Engineer: A tryptophan on a loop stands out at this site, beside strands bearing tyrosine and leucines. The target is a DUF4136 domain-containing protein from Chlorobiaceae, and the binder is a nanobody, numbered sequentially along its chain.

Target: MPGGWTTFRSLSDSDQAVFREATSQLLGVKYEPLLVRTQVVAGMNYEYYCLAKVVAPKSTWYPVLVQIFKPLQGKAVVKQIIR

Starting nanobody: QVQLVESGGGLVQAGGSLRLSCAASGRLSGNYIVGWFRQAPGKEREIVGAILWSSDIVYYADSVRGRVTISRDYAQNTVYLQMNSLKPEDTAVYYCAADEIPSSSVRDSPDGLAYWGQGTQVTVSS

Co-folded model of the target and the binder:
């Protein structure tokens, strides 16, 4: 049974590692994850509040939510990026 | 609607300290994040750090970690950036910006953070 979502908090080292694992293949945008909340499932759902900047001249920072699923076995994957 | 005004910039010697203020003239709810950014001449604007308005949750960029503290004063509707051990490479225009953290997964923020201040100049001399 899925649990409720936590409130947003600072990232731990493990939260950073999950983020890097799931986002390592994304190109063209710099993501700075500022806050994270989690939901226990068969594995873990993560939602990162990020500031993002397109790697291009005169681009600006904008907020996004990056939703990541970490299964009990296997690699964390990005499920959705919400702007 | 929120308006943001930075103040506290100026000329400071290397190794010195400076406190910047970001005064808001509108309601900041518990779901607002307020960030500090800076842009040095000829460089892209970079994040310095951010604070969640309703809590003690803060984020600091690696380039400034250990040298800055972000805090806020609810009564003055103000966020502060305390900078210590300043270096010449900290010379930049400093901006504050604010946006609401979505309560749901449906949001569109088309052109960046919703509110930006006009900036305050910090110059660190050797």
């Amino acid at each position: 049974m899925p649990g409720g979502w936590t409130t947003f908090r600072s990232l731990s080292d493990s939260d950073q590692a999950v983020f890097r694992e799931a986002t390592s293949q994304l190109l063209g945008v710099k993501y700075e994850p500022l806050l994270v909340r989690t939901q226990v499932v068969a594995g873990m759902n993560y939602e990162y509040y990020c500031l993002a900047k397109v790697v291009a001249p005169k681009s600006t920072w904008y907020p996004v939510l990056v939703q990541i699923f970490k299964p009990l076995q296997g690699k964390a994957v990005v499920k959705q990026i919400i702007r | 609607q929120v308006q943001l005004v930075e103040s506290g910039g100026g000329l400071v010697q290397a190794g010195g300290s400076l406190r910047l203020s970001c005064a808001a003239s509108g309601r900041l709810s518990g779901n607002y994040i307020v960030g500090w950014f800076r842009q040095a001449p000829g460089k892209e604007r970079e994040i310095v750090g951010a604070i969640l308005w309703s809590s003690d949750i803060v984020y600091y960029a690696d380039s400034v970690r250990g040298r800055v503290t972000i805090s806020r004063d609810y009564a003055q509707n103000t966020v502060y950036l305390q900078m210590n051990s300043l270096k010449p490479e900290d010379t930049a225009v400093y901006y504050c910006a604010a946006d609401e953290i979505p309560s749901s997964s449906v949001r569109d923020s088309p052109d960046g953070l919703a509110y930006w201040g006009q900036g305050t100049q910090v110059t660190v001399s050797s």

Analyst: That tryptophan is the target's W61. Every structure and outcome here is predicted, with no binding measured. Each step makes replacements in the nanobody and is compared with the baseline, the best design so far.

Engineer: What does Y59→L + D99→Y do?

Analyst: Y59, in CDR2, hydrogen-bonds to target E32 and rests against L34, while D99, in CDR3, grazes target Y49 and P63. The pair comes out far behind in the prediction. No reliable pose emerges. Leucine cannot make the bond to E32, which may contribute.

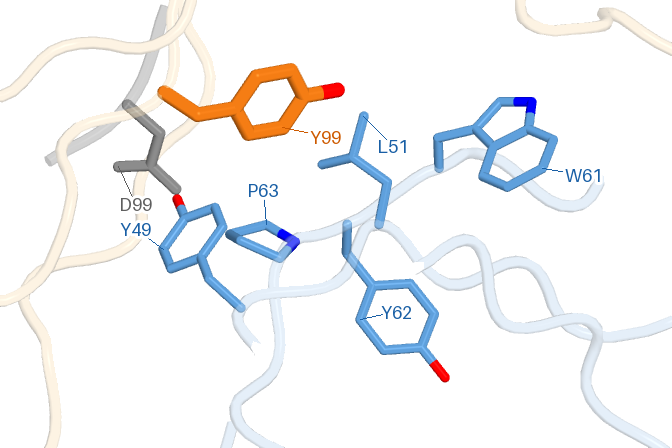
D99→Y near target Y49, L51, W61, Y62 and P63, with the old side chain gray, the new one orange and target residues blue. Throughout, dashed lines are the polar contacts of just the one model drawn; the discussion ignores those that don't recur across predictions.

Engineer: And S105→G + D108→T, both in CDR3?

Analyst: S105 hydrogen-bonds to target Q67, and D108 pairs backbone to backbone with target R83. The change is predicted to be neutral. Neither new residue holds a contact, and binder L113 leaves target P63, so these interactions seem dispensable.

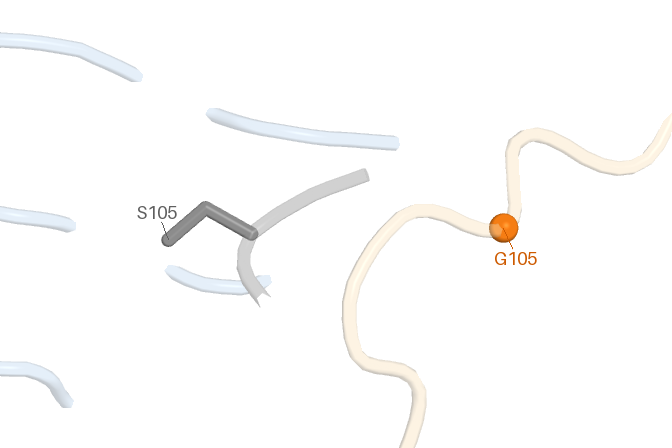
S105→G, with the old binder laid onto the new pose.

Engineer: How about D99→V + P110→E?

Analyst: These CDR3 residues only skim the target, D99 at Y49 and P63, and P110 at R83. The variant underperforms in silico. Its placement is uncertain, so contacts offer no explanation, though removing a proline could loosen the loop.

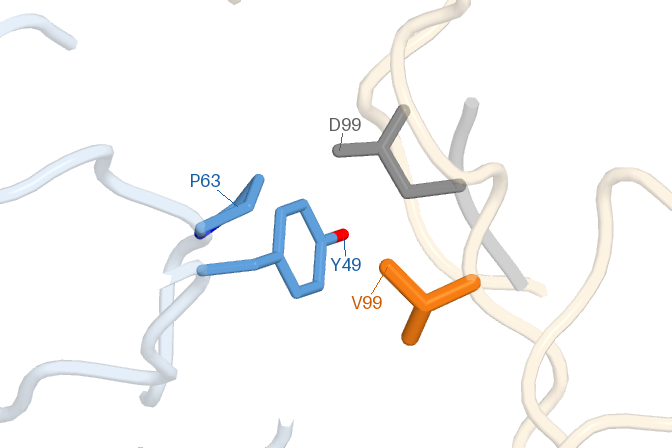
D99→V beside target Y49 and P63.

Engineer: What follows from D108→W + L113→F?

Analyst: D108 has its backbone bond to target R83. L113, also in CDR3, bonds through its backbone to target W61 and leans on P63. This step is predicted to be deleterious. The model finds no dependable arrangement, perhaps because the larger rings crowd the loop.

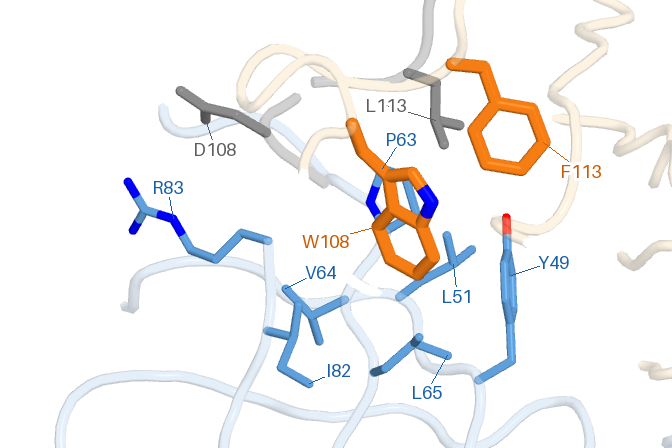
D108→W + L113→F near target Y49, L51, P63, L65 and R83.

Engineer: Where does S109→T + G112→T land?

Analyst: In CDR3, S109 brushes target P63 and R83, and G112 brushes the stretch from T60 to P63. The prediction puts the variant about level with the baseline. Neither threonine keeps a lasting contact, suggesting there is little to lose here.

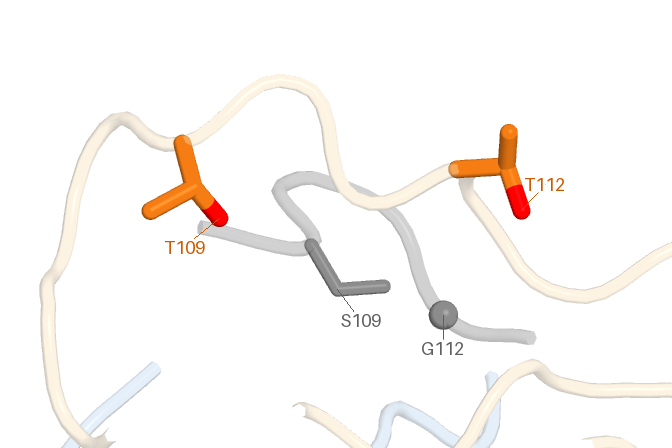
S109→T + G112→T, with the old binder laid onto the new pose.

Engineer: And P102→T + S109→W?

Analyst: P102, in CDR3, sits against target Y49 and L65, while S109 is marginal at P63 and R83. The combination comes out behind in the prediction. With no trustworthy pose, either the lost proline rigidity or the added bulk could be responsible.

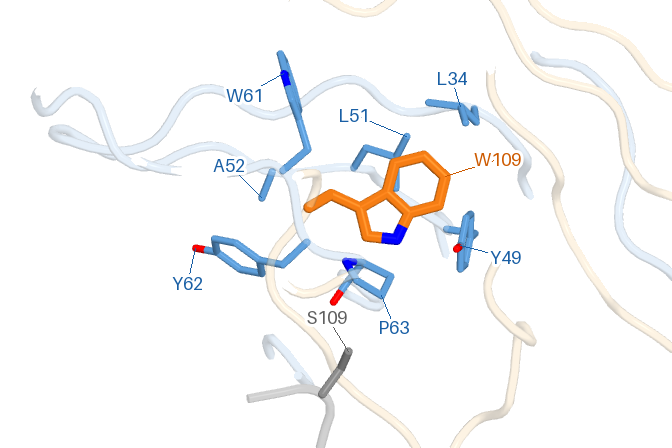
S109→W laid onto the earlier pose, near target L34, Y49, L51, W61 and P63.

Engineer: What about Y59→Q + R107→I?

Analyst: Y59 holds target E32 and L34, and R107, in CDR3, just reaches target P63, I82 and R83. In silico, it is roughly a tie. Q59 keeps L34 but loses the E32 bond. I107 settles against target P63, V64, L65 and R83, and binder I47, A50 and I101 add nonpolar contacts, possibly offsetting that loss. The starting design remains the baseline.

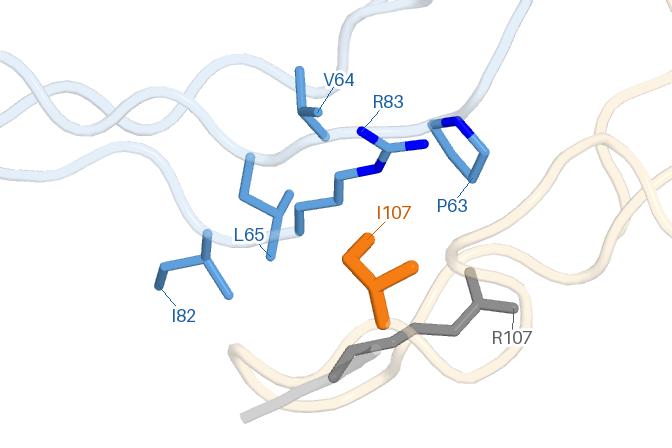
R107→I beside target P63, V64, L65, I82 and R83.

Engineer: How does I57→V + L113→S fare?

Analyst: I57, in CDR2, lies against target R9, S10 and L35, and L113 engages target W61 and P63. This pair outperforms in silico and becomes the baseline. V57 retains only R9, S113 has no stable contact, and binder D99 gains a hydrogen bond to target Y49. Smaller side chains may let the loops reseat, though the contacts hardly explain the gain.

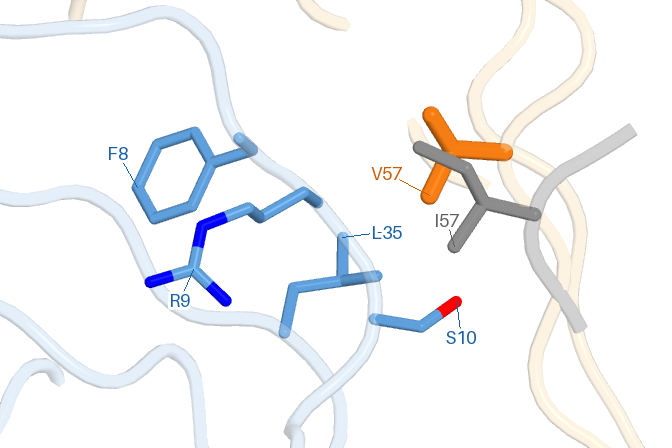
I57→V beside target F8, R9, S10 and L35.

Engineer: On that baseline, what of Y59→W + D99→G?

Analyst: Y59 still holds target E32 and L34, and D99 now bonds to target Y49 and presses on Y49 and P63. The result is predicted to be deleterious. W59 covers E32 and L34 without the hydrogen bond, and G99 loses its hold. The missing polar bonds are a plausible cause.

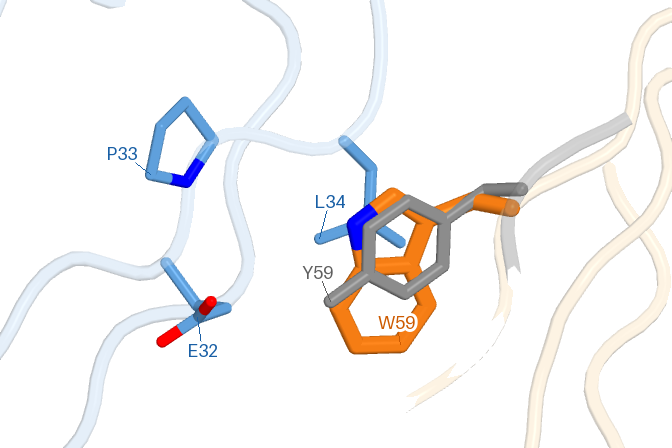
Y59→W beside target E32, P33 and L34.

Engineer: And L52→I + Y59→N, within CDR2?

Analyst: L52 lightly touches target F8, and Y59 spans target E32 and L34. The variant underperforms badly in silico. It has no credible pose. Asparagine may be too short to do the tyrosine's job, although the branched isoleucine could also interfere.

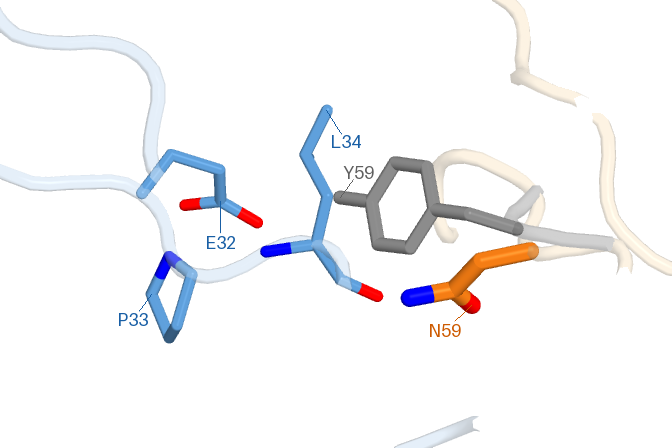
Y59→N laid onto the earlier pose, near target E32, P33 and L34.

Engineer: What happens with Y59→L + D99→L?

Analyst: Y59 serves target E32 and L34, and D99 serves target Y49 and P63. The prediction places this far behind. The pose is again unresolved. Both variants carrying L59 fare this way, casting suspicion on it, but both also change position 99.

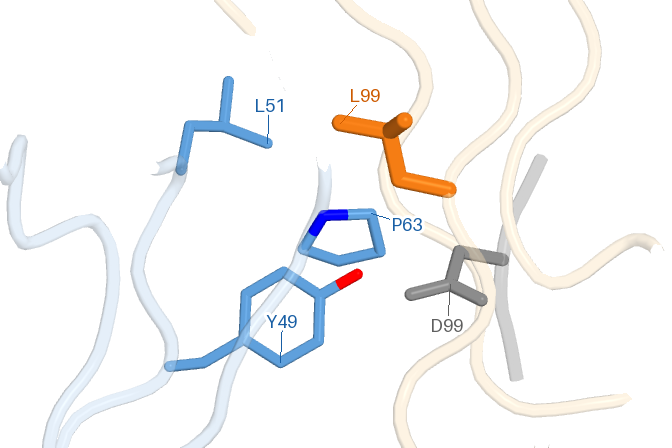
D99→L near target Y49, L51 and P63.

Engineer: How about Y32→G + D99→F?

Analyst: Binder Y32, in CDR1, has no regular partner, while D99 bonds to target Y49 and meets P63. The pair comes out ahead in the prediction and is carried forward. F99 nestles against target L51, W61 and P63, a nonpolar patch that should suit a phenyl ring better than a carboxylate. G32 grazes target Y49. Binder L52, I101 and P102 gain target L35, L65 and I82 respectively, while binder I47 leaves L51. The glycine may share the credit.

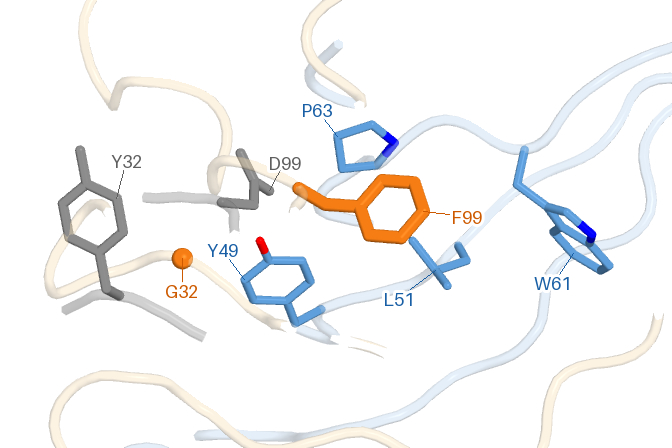
Y32→G + D99→F near target Y49, L51, W61 and P63.

Engineer: What comes of I33→P + V58→T?

Analyst: I33, in CDR1, rests on target Y49, and V58, in CDR2, skims target S10. The step is predicted to be strongly deleterious. The proline still meets Y49, T58 makes a backbone hydrogen bond with S10, and binder E100 makes one with Y49. However, binder I101 loses target F8 and L65. Proline's constrained backbone may shift the neighboring loops.

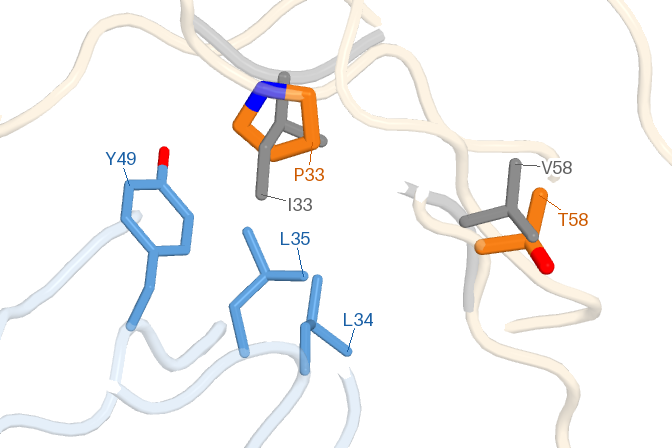
I33→P + V58→T with target L34, L35 and Y49.

Engineer: And N31→D + V58→T?

Analyst: N31, in CDR1, brushes target Y49, as V58 does S10. This variant outperforms in silico and takes over as the baseline. D31 and T58 form backbone hydrogen bonds with Y49 and S10 respectively. Binder I33 gains target L34, and Y59 closes against target E32. Better seating of both loops is a likely reason. Since T58 appears here too, the previous loss points toward the proline.

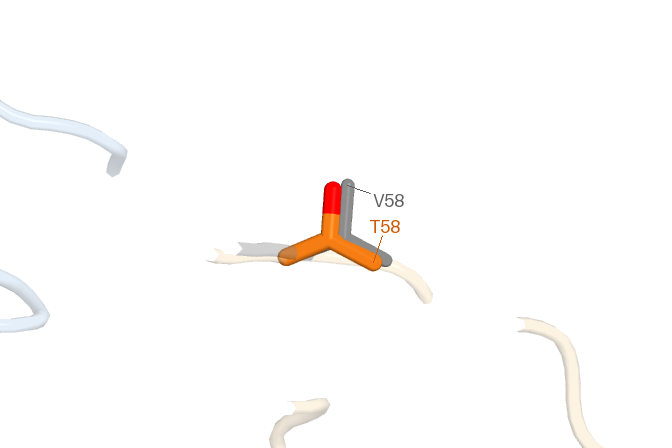
V58→T in close-up, with no target residue near enough to be drawn.

Engineer: What does S103→I + G112→A bring?

Analyst: Both lie at the fringe in CDR3, S103 by target I82 and G112 by target P63. The design comes out behind in the prediction. I103 merely grazes target L65, and A112 rests on P63. These contacts do not account for the decline.

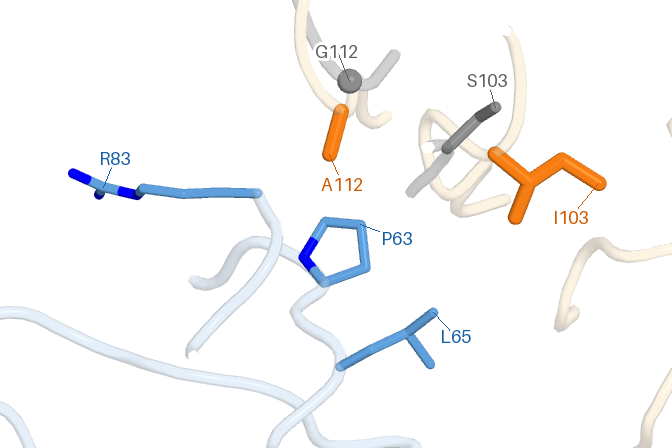
S103→I + G112→A near target P63, L65 and R83.

Engineer: And F99→Y + S104→N?

Analyst: F99 fills the target patch of L51, W61 and P63, while S104, in CDR3, skims I82. In silico, the pair underperforms. Y99 keeps L51 and P63 but loses W61, and N104 only brushes target Q80 and I82. Binder P102 gains target Y49, while I33 loses L34. The hydroxyl may fit poorly in this nonpolar spot.

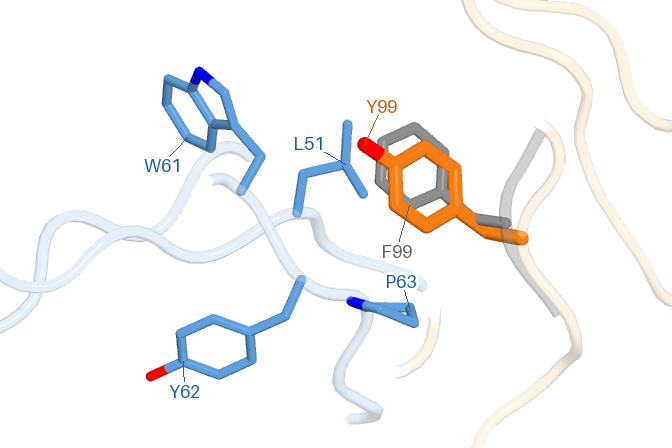
F99→Y beside target L51, W61, Y62 and P63.

Engineer: How does L52→G + S103→D turn out?

Analyst: L52 now leans on target L35, and S103 just reaches target I82. The prediction leaves it far behind. Neither new residue keeps a contact, and the backbone bond from binder D31 to target Y49 disappears as one from F99 appears. Glycine probably leaves L35 uncovered, and a charge near I82 may add to the cost.

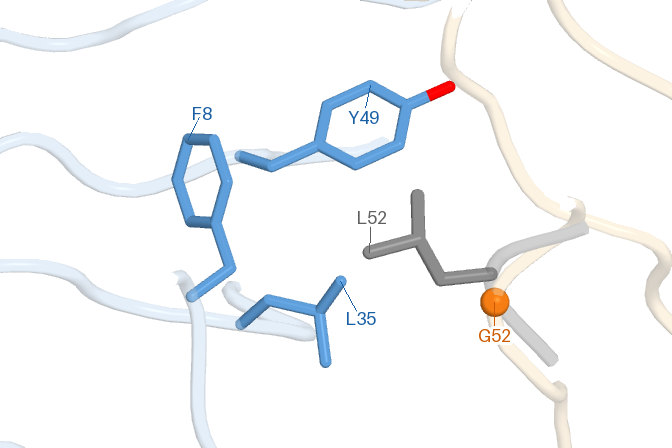
L52→G near target F8, L35 and Y49.

Engineer: What about I33→L + P102→L?

Analyst: I33 bridges target L34 and Y49, and P102 lies across target P63, V64, L65, I82 and R83. These replacements are predicted to be deleterious. L33 trades L34 for L51, and L102 comes away from the target. Binder L52 and V57 pick up target F8, but T58 and I101 lose their backbone bonds. The interface seems to shift, perhaps because the proline was holding CDR3 in shape.

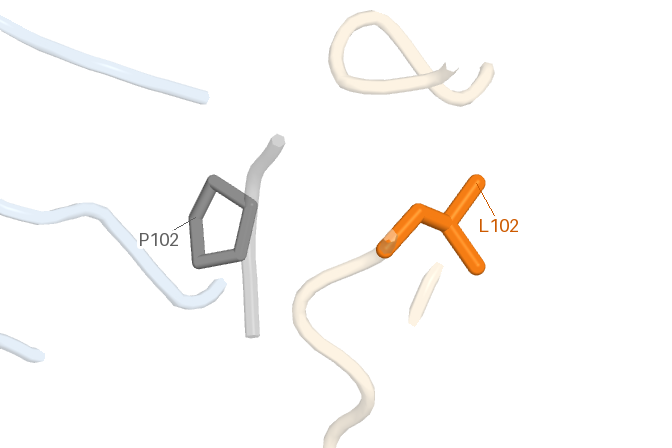
P102→L, with the old binder laid onto the new pose.

Engineer: And Y59→D + P102→Y?

Analyst: Y59 bonds to target E32 and covers it and L34, while P102 has its broad seat around target L65. The variant underperforms by a wide margin in silico. D59 keeps only L34, and its charge may repel E32. Y102 scarcely reaches L65. Binder I101 gains target P63 and V64 but loses its bond to Y49, and framework E44 loses its salt bridge to target K53.

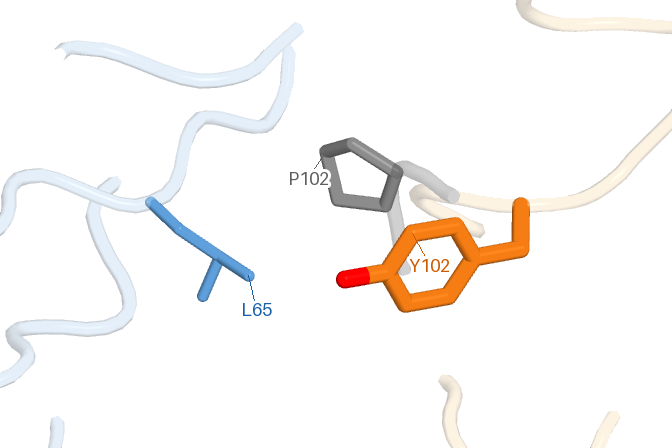
P102→Y near target L65, with the old binder laid onto the new pose.

Engineer: Which design is best overall?

Analyst: The one combining I57→V + L113→S, Y32→G + D99→F and N31→D + V58→T. It comes out far ahead of the start in the prediction, with a confidently modelled interface.

Its sequence: QVQLVESGGGLVQAGGSLRLSCAASGRLSGDGIVGWFRQAPGKEREIVGAILWSSDVTYYADSVRGRVTISRDYAQNTVYLQMNSLKPEDTAVYYCAAFEIPSSSVRDSPDGSAYWGQGTQVTVSS

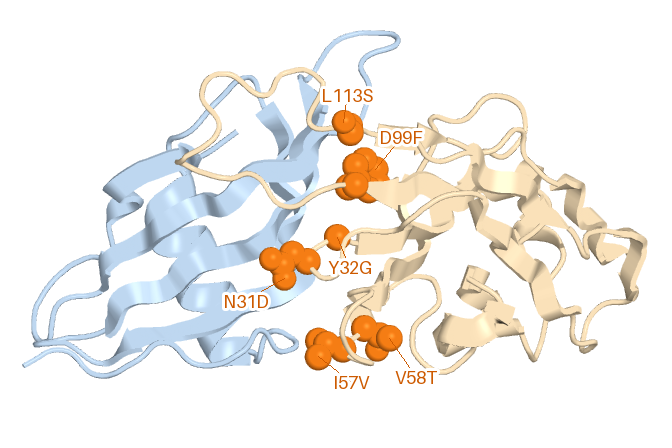
The final complex, with the target pale blue, the binder pale orange and side chains differing from the start as orange spheres.

Engineer: What does this target want from a binder?

Analyst: The predictions favor nonpolar cover with polar anchors around it. Binder F99 and framework F37 and W116 supply rings around target W61, with F99 and F37 also covering L51. Binder I33, I47 and L52 cover target L34 and L35, while I101 and compact P102 serve the surface around target Y49 and L65. Tyrosine at binder 59 offers both a ring for target L34 and a hydrogen bond to E32. Binder E44 pairs with target K53, and backbone bonds join binder D31 and I101 to target Y49, and T58 to S10. Smaller residues at binder 32, 57 and 113 are accommodated.

Because replacements come in pairs, individual blame remains an inference. Still, the predictions favor keeping P102 and avoiding leucine, asparagine or aspartate at 59, proline at 33, glycine at 52, tyrosine at 99, and large rings at 108, 109 and 113.